# Side-chain changes in a nanobody against peptidyl-tRNA hydrolase

The binder covers a surface of peptidyl-tRNA hydrolase made of a proline-rich stretch near the N-terminus, a helix end with the loop that follows it, and an acidic helix near the C-terminus. It is a 121-residue nanobody (VHH) with three binding loops, CDR1 to CDR3.

Target sequence: MGIRSFIHRLTAPPIKEHVPAGNYKLAIVVNNALKMKKGKIAAQVGHGAVSATLASSPALLDAWFSSGQAKICLKGDSDEHLLELKKKAEQSGLPAVKIRDAGRTQIPAGSLTIVAIGPALKEDLETITGDLKLL

Starting binder: QVQLVESGGGLVQPGGSLRLSCAASGFTISLPYMTWVRQAPGKGPEWIATITLAGSTEYADSTKGRFTISRDNAKNTLYLQMTSLKPEDTALYYCARYNLALSDRNPIDYRGPGTQVTVSS

The two are predicted to dock like this:
Amino acid sequence: MGIRSFIHRLTAPPIKEHVPAGNYKLAIVVNNALKMKKGKIAAQVGHGAVSATLASSPALLDAWFSSGQAKICLKGDSDEHLLELKKKAEQSGLPAVKIRDAGRTQIPAGSLTIVAIGPALKEDLETITGDLKLL
Amino acid sequence: QVQLVESGGGLVQPGGSLRLSCAASGFTISLPYMTWVRQAPGKGPEWIATITLAGSTEYADSTKGRFTISRDNAKNTLYLQMTSLKPEDTALYYCARYNLALSDRNPIDYRGPGTQVTVSS
């Protein structure tokens, strides 16, 4: 965020907050290259959902919860793929979080397990993750 | 460096039409949500229209049916087509970039200096 935009936010009257109407989802991209077993995938997906929730504004959470708090779990191909998706989401002004495993067994410590994108409109998420397969 | 520069404002008679342009640099205009906001003398800012990543549009009730937001990705430019203009549409119009990840509930992270629209006989 540039200094001019930052000063504007501090000194200008607030604009009415507007979160577009529609169906909101959370896209949870699982790093399939890690070959995690189903229990570990479930735990990492949970961590991604909690992290995304804690990073989201109340207005965005209200829109997502009013849409049934929907989540879509997707297969990502690699660390690089997940980071590219996260970067694309950030460039689009959408929320995005990443999850790194702190464990020291089976997979390296700090492995990138999850990127969660959103909550966001279903059709906006599709511009970023629409070509990915369901988990 | 992000910049937004509006143009196309001016004096127009009631019932007239005008197209505003917003040239963007430092980012690709189709990646984020883009919006138009206006501010009339002595009033707070008023949201006018938003276009989303996927190209969906929403409009304030005051301008719905008369104004159209659009973008030209090849020119990296946002537009506001205004028709059936009324004296109450007189305002400074500016484009702005949304970032839904901002934690302070103000989704605007950049705006332009604006272009004046004056609707008068």
């Amino acid at each position: 965020m540039g200094i001019r935009s930052f000063i504007h936010r501090l000194t200008a009257p607030p604009i009415k907050e507007h979160v577009p109407a529609g169906n909101y989802k959370l896209a949870i991209v699982v790093n399939n290259a890690l070959k995690m077993k189903k229990g570990k995938i479930a735990a990492q997906v949970g961590h991604g959902a909690v992290s995304a929730t804690l990073a989201s504004s109340p207005a965005l959470l209200d829109a997502w919860f009013s849409s049934g708090q929907a989540k879509i779990c997707l297969k990502g191909d690699s660390d690089e793929h997940l980071l590219e998706l996260k970067k694309k989401a950030e460039q689009s002004g959408l929320p995005a979080v990443k999850i790194r495993d702190a464990g020291r067994t089976q997979i390296p410590a700090g492995s990138l397990t999850i990127v969660a994108i959103g909550p966001a409109l279903k059709e906006d998420l599709e511009t970023i993750t629409g070509d990915l397969k369901l988990l | 460096q992000v910049q937004l520069v509006e143009s196309g404002g001016g004096l127009v008679q009631p019932g007239g039409s005008l197209r505003l342009s917003c040239a963007a640099s430092g980012f690709t205009i189709s990646l984020p949500y883009m919006t138009w906001v206006r501010q009339a003398p002595g009033k707070g800012p008023e949201w006018i229209a938003t276009i989303t990543l996927a190209g969906s549009t929403e409009y304030a009730d005051s301008t719905k049916g008369r104004f159209t937001i659009s973008r030209d990705n090849a020119k990296n430019t946002l537009y506001l087509q205004m028709t059936s203009l009324k004296p109450e549409d007189t305002a400074l119009y500016y484009c702005a970039r949304y970032n839904l990840a901002l934690s302070d509930r103000n989704p605007i992270d950049y705006r332009g200096p604006g272009t004046q629209v004056t609707v008068s006989s």

All structures and binding outcomes here are computed, with none measured in the lab. Each step is compared with the reference, the best design so far, which is initially the starting binder. Numbering is sequential along each chain, and residues belong to the binder unless marked as the target's.

## Step 1: Y33N and L100D

With Y33N and L100D, the binder is predicted to bind far more loosely. In the reference, Tyr33 in CDR1 rests on target Pro20 and hydrogen-bonds to target Asp124, while Leu100 in CDR3 pairs backbones with target Gly93. The variant cannot be placed reliably, so its contacts offer no explanation.

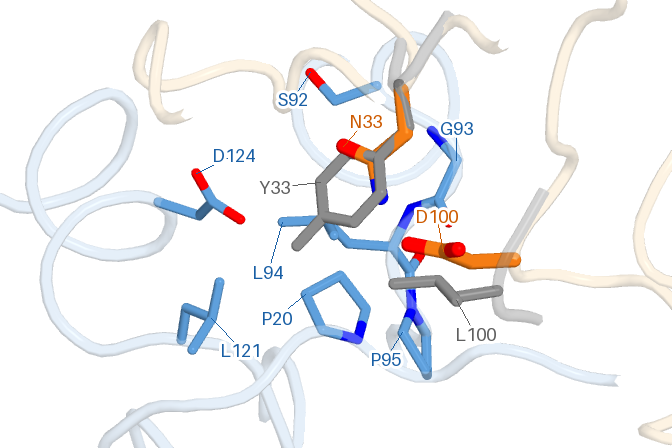
Y33N and L100D overlaid on the reference pose near target Pro20, Gly93 and Asp124, with old side chains gray, new ones orange and target residues blue. Here and below, any dashes link polar atoms that lie close in one sampled model; a bond that most other predictions lack is treated as absent in the text.

## Step 2: A101I and R105Y

After A101I and R105Y, the modelled interface is less stable. In CDR3, Ile101 meets target Gly93 and Leu94 where alanine met target Pro95, and position 105 moves from grazing target Glu17 to lying against target Arg9. The new side chains may displace the loop.

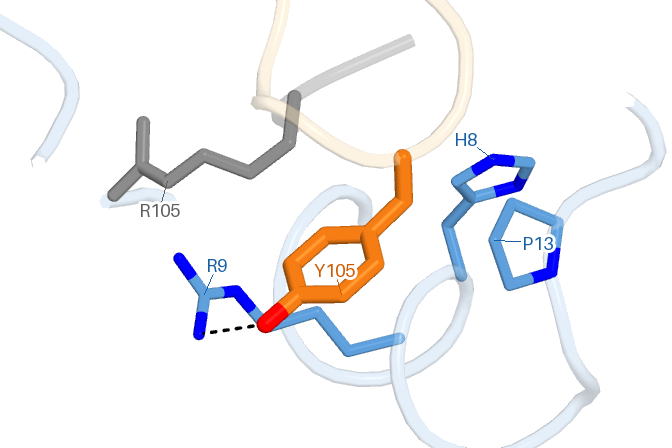
R105Y near target His8, Arg9 and Pro13, with the old binder overlaid on the new pose.

## Step 3: Y33M and Y110S

Y33M with Y110S brings no real change in predicted binding. Met33 stays on target Pro20 without bonding to target Asp124, and Ser110 in CDR3 lets go of target Ser5. Both lost contacts look dispensable, though new packing by Leu100 may compensate.

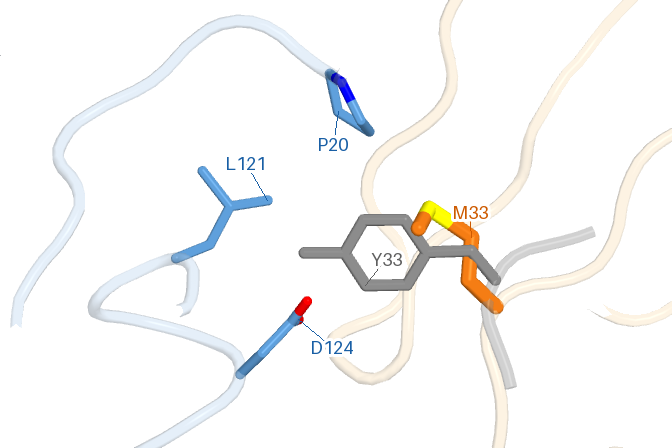
Y33M beside target Pro20, Leu121 and Asp124.

## Step 4: L31A and N106E

Between the reference and the L31A, N106E variant, the prediction favors neither. Ala31 in CDR1 loses packing against target Gln91 but keeps its backbone hydrogen bond to target Ser92, which needs no large side chain. Position 106 in CDR3 has little contact either way.

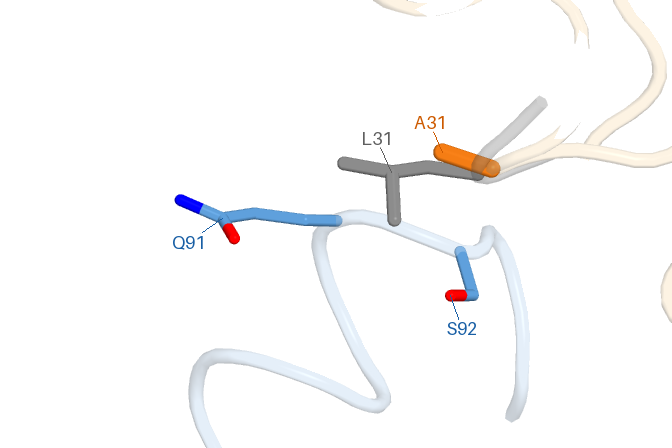
L31A beside target Gln91 and Ser92.

## Step 5: D104Q and R105H

Computed affinity is flat for D104Q with R105H. Neutral Gln104 in CDR3 gives up the salt bridge to target Arg9, and His105 only brushes target Pro14 and Ile15. The charge pair seems to contribute little.

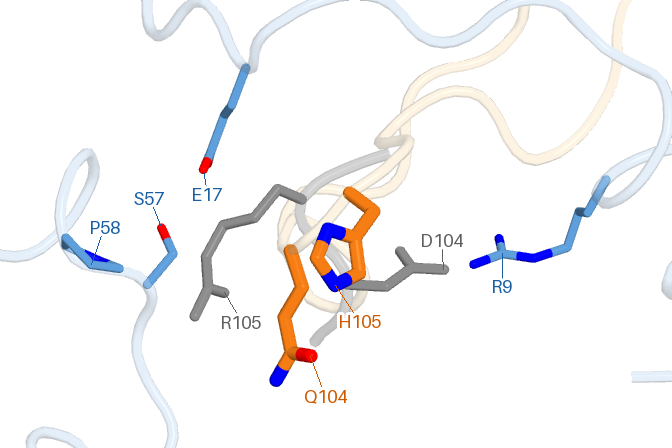
D104Q and R105H with target Arg9, Glu17, Ser57 and Pro58.

## Step 6: L53G and R105E

With L53G and R105E in place, predicted binding is about the same. Gly53 in CDR2 sheds leucine's packing against target Ser92, Leu94 and Asp124, while Glu105 gains a backbone-to-backbone hydrogen bond with target Glu17. Loss and gain may cancel.

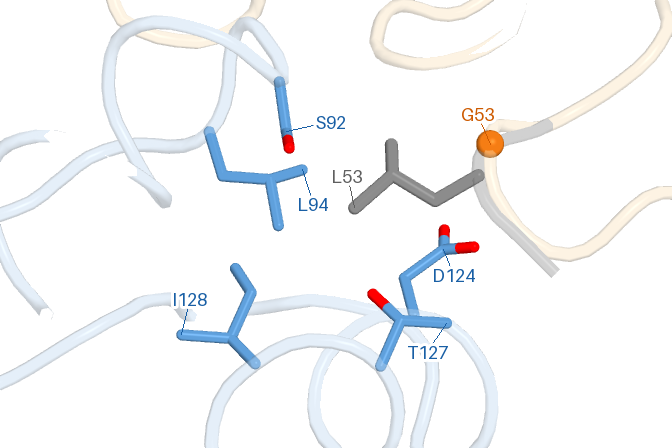
L53G among target Ser92, Leu94, Asp124 and Thr127.

## Step 7: S56H and R105D

The S56H, R105D variant is expected to bind much like the reference. His56 in CDR2 just reaches target Pro20 and Ala21, where serine had no steady partner. Asp105 also pairs backbones with target Glu17, but Ala101 leaves target Pro95, possibly offsetting that bond.

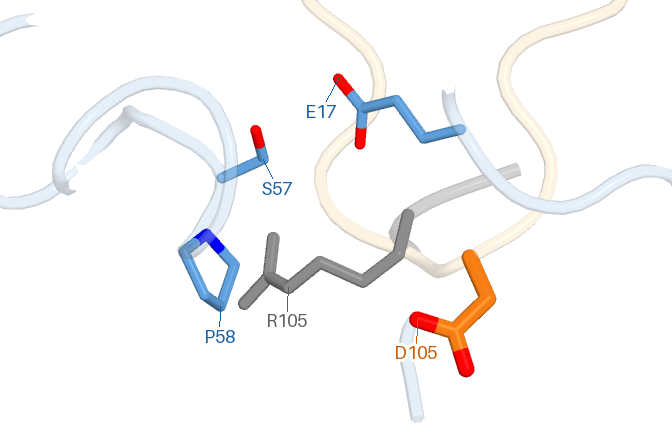
R105D with target Glu17, Ser57 and Pro58.

## Step 8: L31N

After L31N, the modelled interface is more stable, and this variant becomes the reference. Asn31 keeps the backbone bond to target Ser92 and drops the packing against target Gln91, while Tyr98 settles against target His18. Alanine does the same in step 4, so these contacts do not explain the gain.

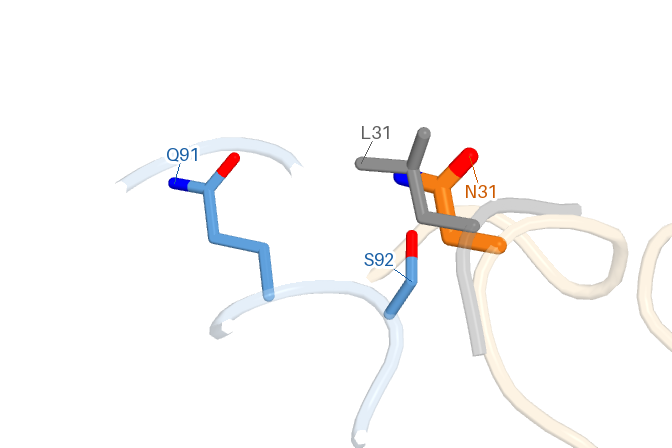
L31N beside target Gln91 and Ser92.

## Step 9: S56N and D104F

S56N with D104F leaves predicted binding essentially unchanged, so the reference stands. Both positions previously only skim the target. Asn56 now hydrogen-bonds to target Glu123 and Phe104 lies against target Ser57 and Pro58, so added contacts need not mean a better design.

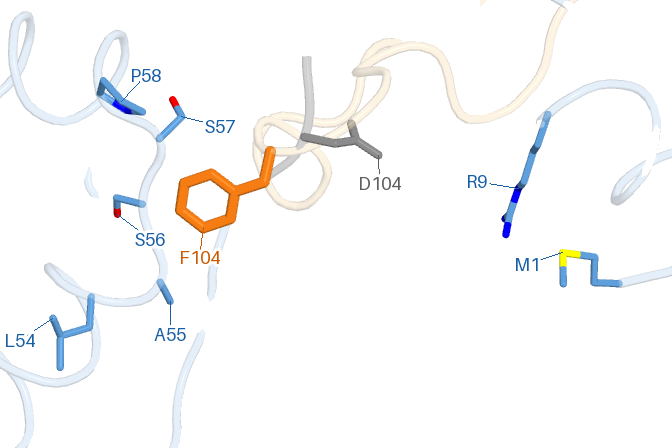
D104F with target Arg9, Ser57 and Pro58.

## Step 10: P32R and Y33I

Of the reference and the P32R, Y33I variant, the better predicted binder is the variant, and both changes carry forward. Where Pro32 in CDR1 hardly reaches target Ser92, arginine packs against it and hydrogen-bonds to the backbone of target Gln91. A positive donor plausibly suits the free carbonyls at this helix end. Ile33 loses the bond to target Asp124 but keeps nonpolar contact with target Pro20. Neither change is tested alone.

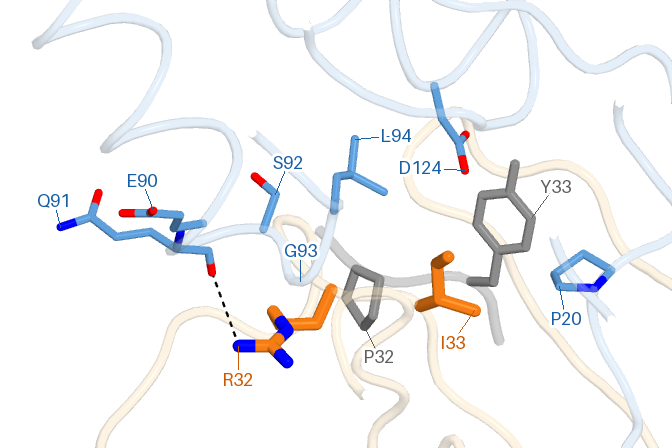
P32R and Y33I with target Pro20, Gln91, Ser92 and Asp124.

## Step 11: P107N

Computed affinity stays level with P107N, which is not kept. Proline in CDR3 packs against target Lys16, whereas asparagine hydrogen-bonds to the backbone of target Lys16 and His18. The new bonds may only repay the lost packing and the cost of shedding water.

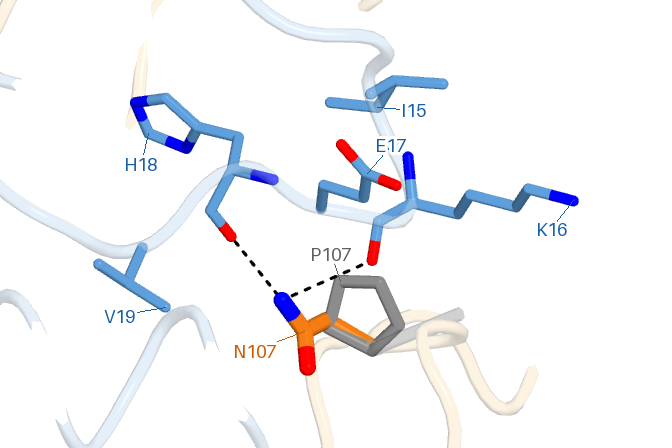
P107N along target Ile15 to Val19.

## Step 12: R32K and Y98F

With R32K and Y98F in place, predicted binding is weaker. Lys32 reproduces arginine's contacts. Phe98 in CDR3 still covers target His18 and Pro20, but lacks the hydroxyl that bonds to that histidine's backbone. This is a plausible cause, although the lysine may share responsibility.

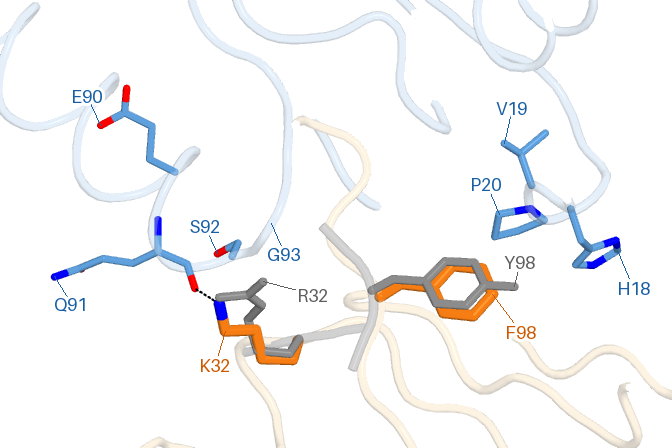
R32K and Y98F with target His18, Pro20, Gln91 and Ser92.

## Step 13: A101N and P107S

The A101N, P107S variant is predicted to bind more loosely. Asn101 sets a polar amide against target Pro95 in place of a methyl group, and Ser107 loses the packing against target Lys16. Poorer nonpolar contact or a floppier loop could account for it.

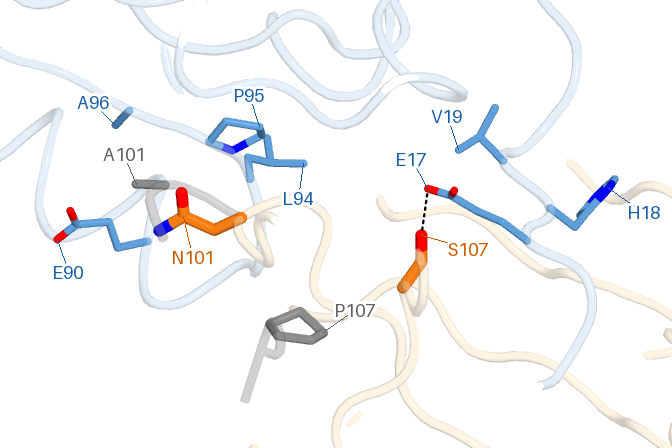
A101N and P107S with target Glu17, His18, Leu94 and Pro95.

## Step 14: N99H and S103Y

After N99H and S103Y, the computed interface is less stable. Glancing contacts in CDR3 become closer ones, His99 with target Gly93 and Tyr103 with target Ala55. That does not explain the decline, though the rings may crowd the loop.

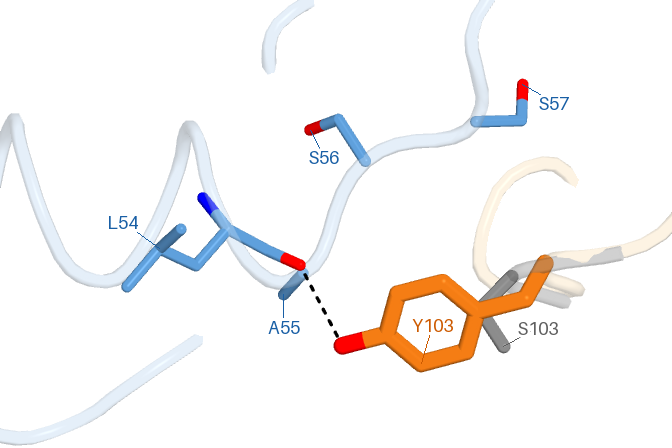
S103Y near target Leu54 to Ser57, with the old binder overlaid on the new pose.

## Step 15: L53I and R105G

L53I with R105G is a predicted improvement and becomes the reference. Ile53 keeps target Leu94 and Asp124 and trades target Ser92 for Thr127, so its branching may fit the helix better. Gly105 pairs backbones with target Glu17, which arginine only grazes. That bond accompanies no gain in steps 6 and 7, and the credit here cannot be divided.

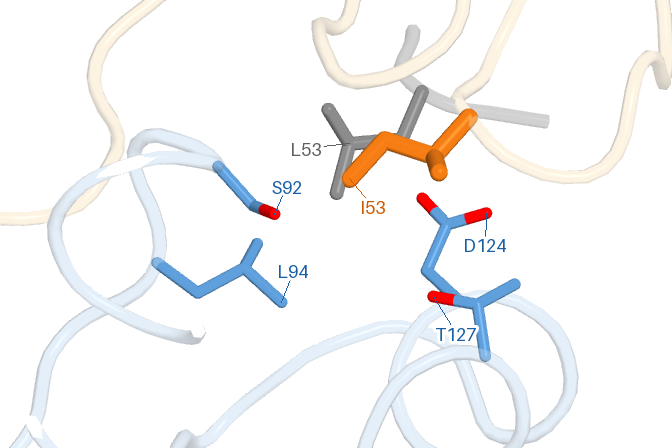
L53I among target Ser92, Leu94, Asp124 and Thr127.

## Step 16: A54G and L100P

Between the reference and the A54G, L100P variant, the prediction favors the reference by far. Pro100 loses leucine's packing against target Leu60 and Pro95 and the backbone bond to target Gly93, perhaps because proline has no amide hydrogen and constrains the loop. Gly54 in CDR2 also loses contact with target Glu123.

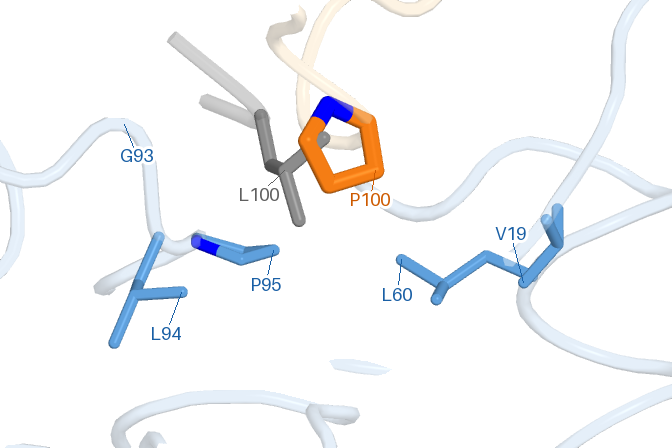
L100P with target Leu60, Gly93 and Pro95.

## Step 17: R32Y and I53V

Computed affinity falls with R32Y and I53V. Tyr32 keeps the bond to target Gln91 and spreads onto target Gly93, but carries no charge. The shorter Val53 no longer reaches target Leu94. Either loss could matter.

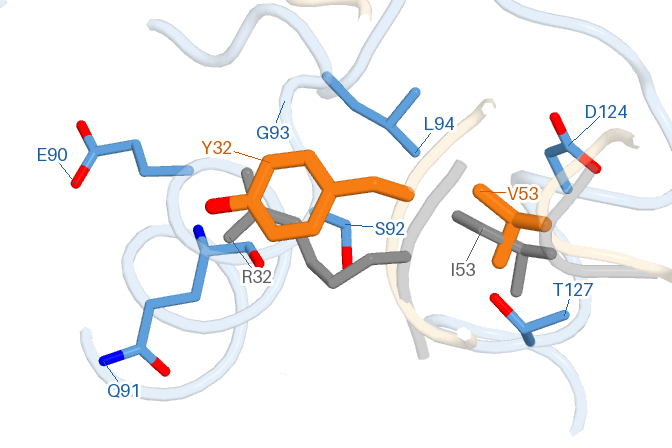
R32Y and I53V with target Gln91, Leu94, Asp124 and Thr127.

## Step 18: T52H and G105H

With T52H and G105H in place, predicted binding is far weaker. His52 in CDR2 keeps threonine's contacts with target Pro20 and Leu121 and adds a hydrogen bond to target Asp124, while His105 loses the backbone pairing with target Glu17. Ile33 also leaves target Pro20, and Tyr98 loses its bond to target His18, suggesting that added bulk disturbs the surrounding fit.

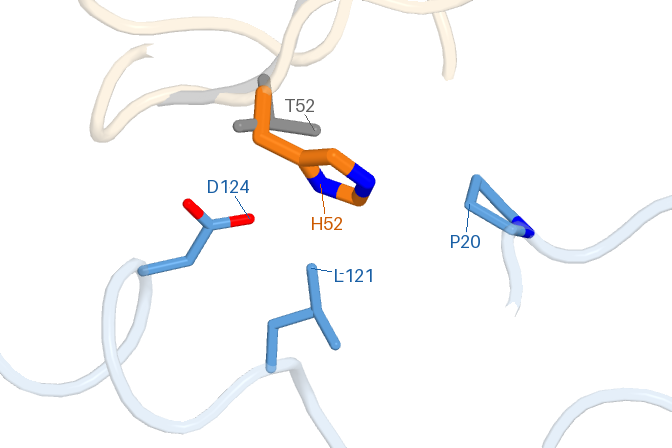
T52H beside target Pro20, Leu121 and Asp124.

## The best design

The step 15 variant ranks highest, with predicted binding far better than the start's. It carries L31N, P32R, Y33I, L53I and R105G.

Final binder: QVQLVESGGGLVQPGGSLRLSCAASGFTISNRIMTWVRQAPGKGPEWIATITIAGSTEYADSTKGRFTISRDNAKNTLYLQMTSLKPEDTALYYCARYNLALSDGNPIDYRGPGTQVTVSS

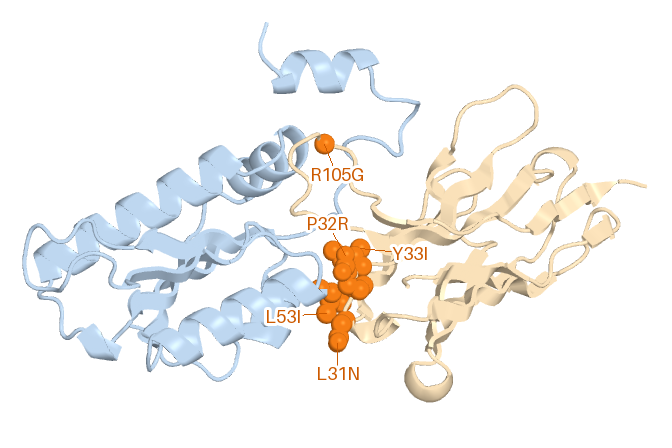
The final complex, with the target pale blue, the binder pale orange and side chains that differ from the start as orange spheres.

## What this target wants

The predictions favor well-fitted nonpolar side chains supported by backbone hydrogen bonds. Along the target's N-terminal stretch, framework Val37, Pro45 and Trp47 join Ile108 around target Ile15, while Ile33 and Thr52 cover target Pro20. Position 98 appears to want tyrosine's ring and hydroxyl for target His18, and Gly105 pairs with target Glu17.

Near target Gln91 and Ser92, the favored residues are asparagine at 31, the only gain isolated by a single change, and arginine at 32. Leu100 and a small Ala101 suit target Gly93 to Pro95. Isoleucine at 53 spans target Leu94 and Thr127, with Ala54 against the acidic helix.

The changes to avoid are known only from pairs: proline or aspartate at 100, larger residues at 52, 99, 101 or 103, and trimming at 54 or 98. Extra contacts from positions 56, 104 and 107 bring no predicted benefit.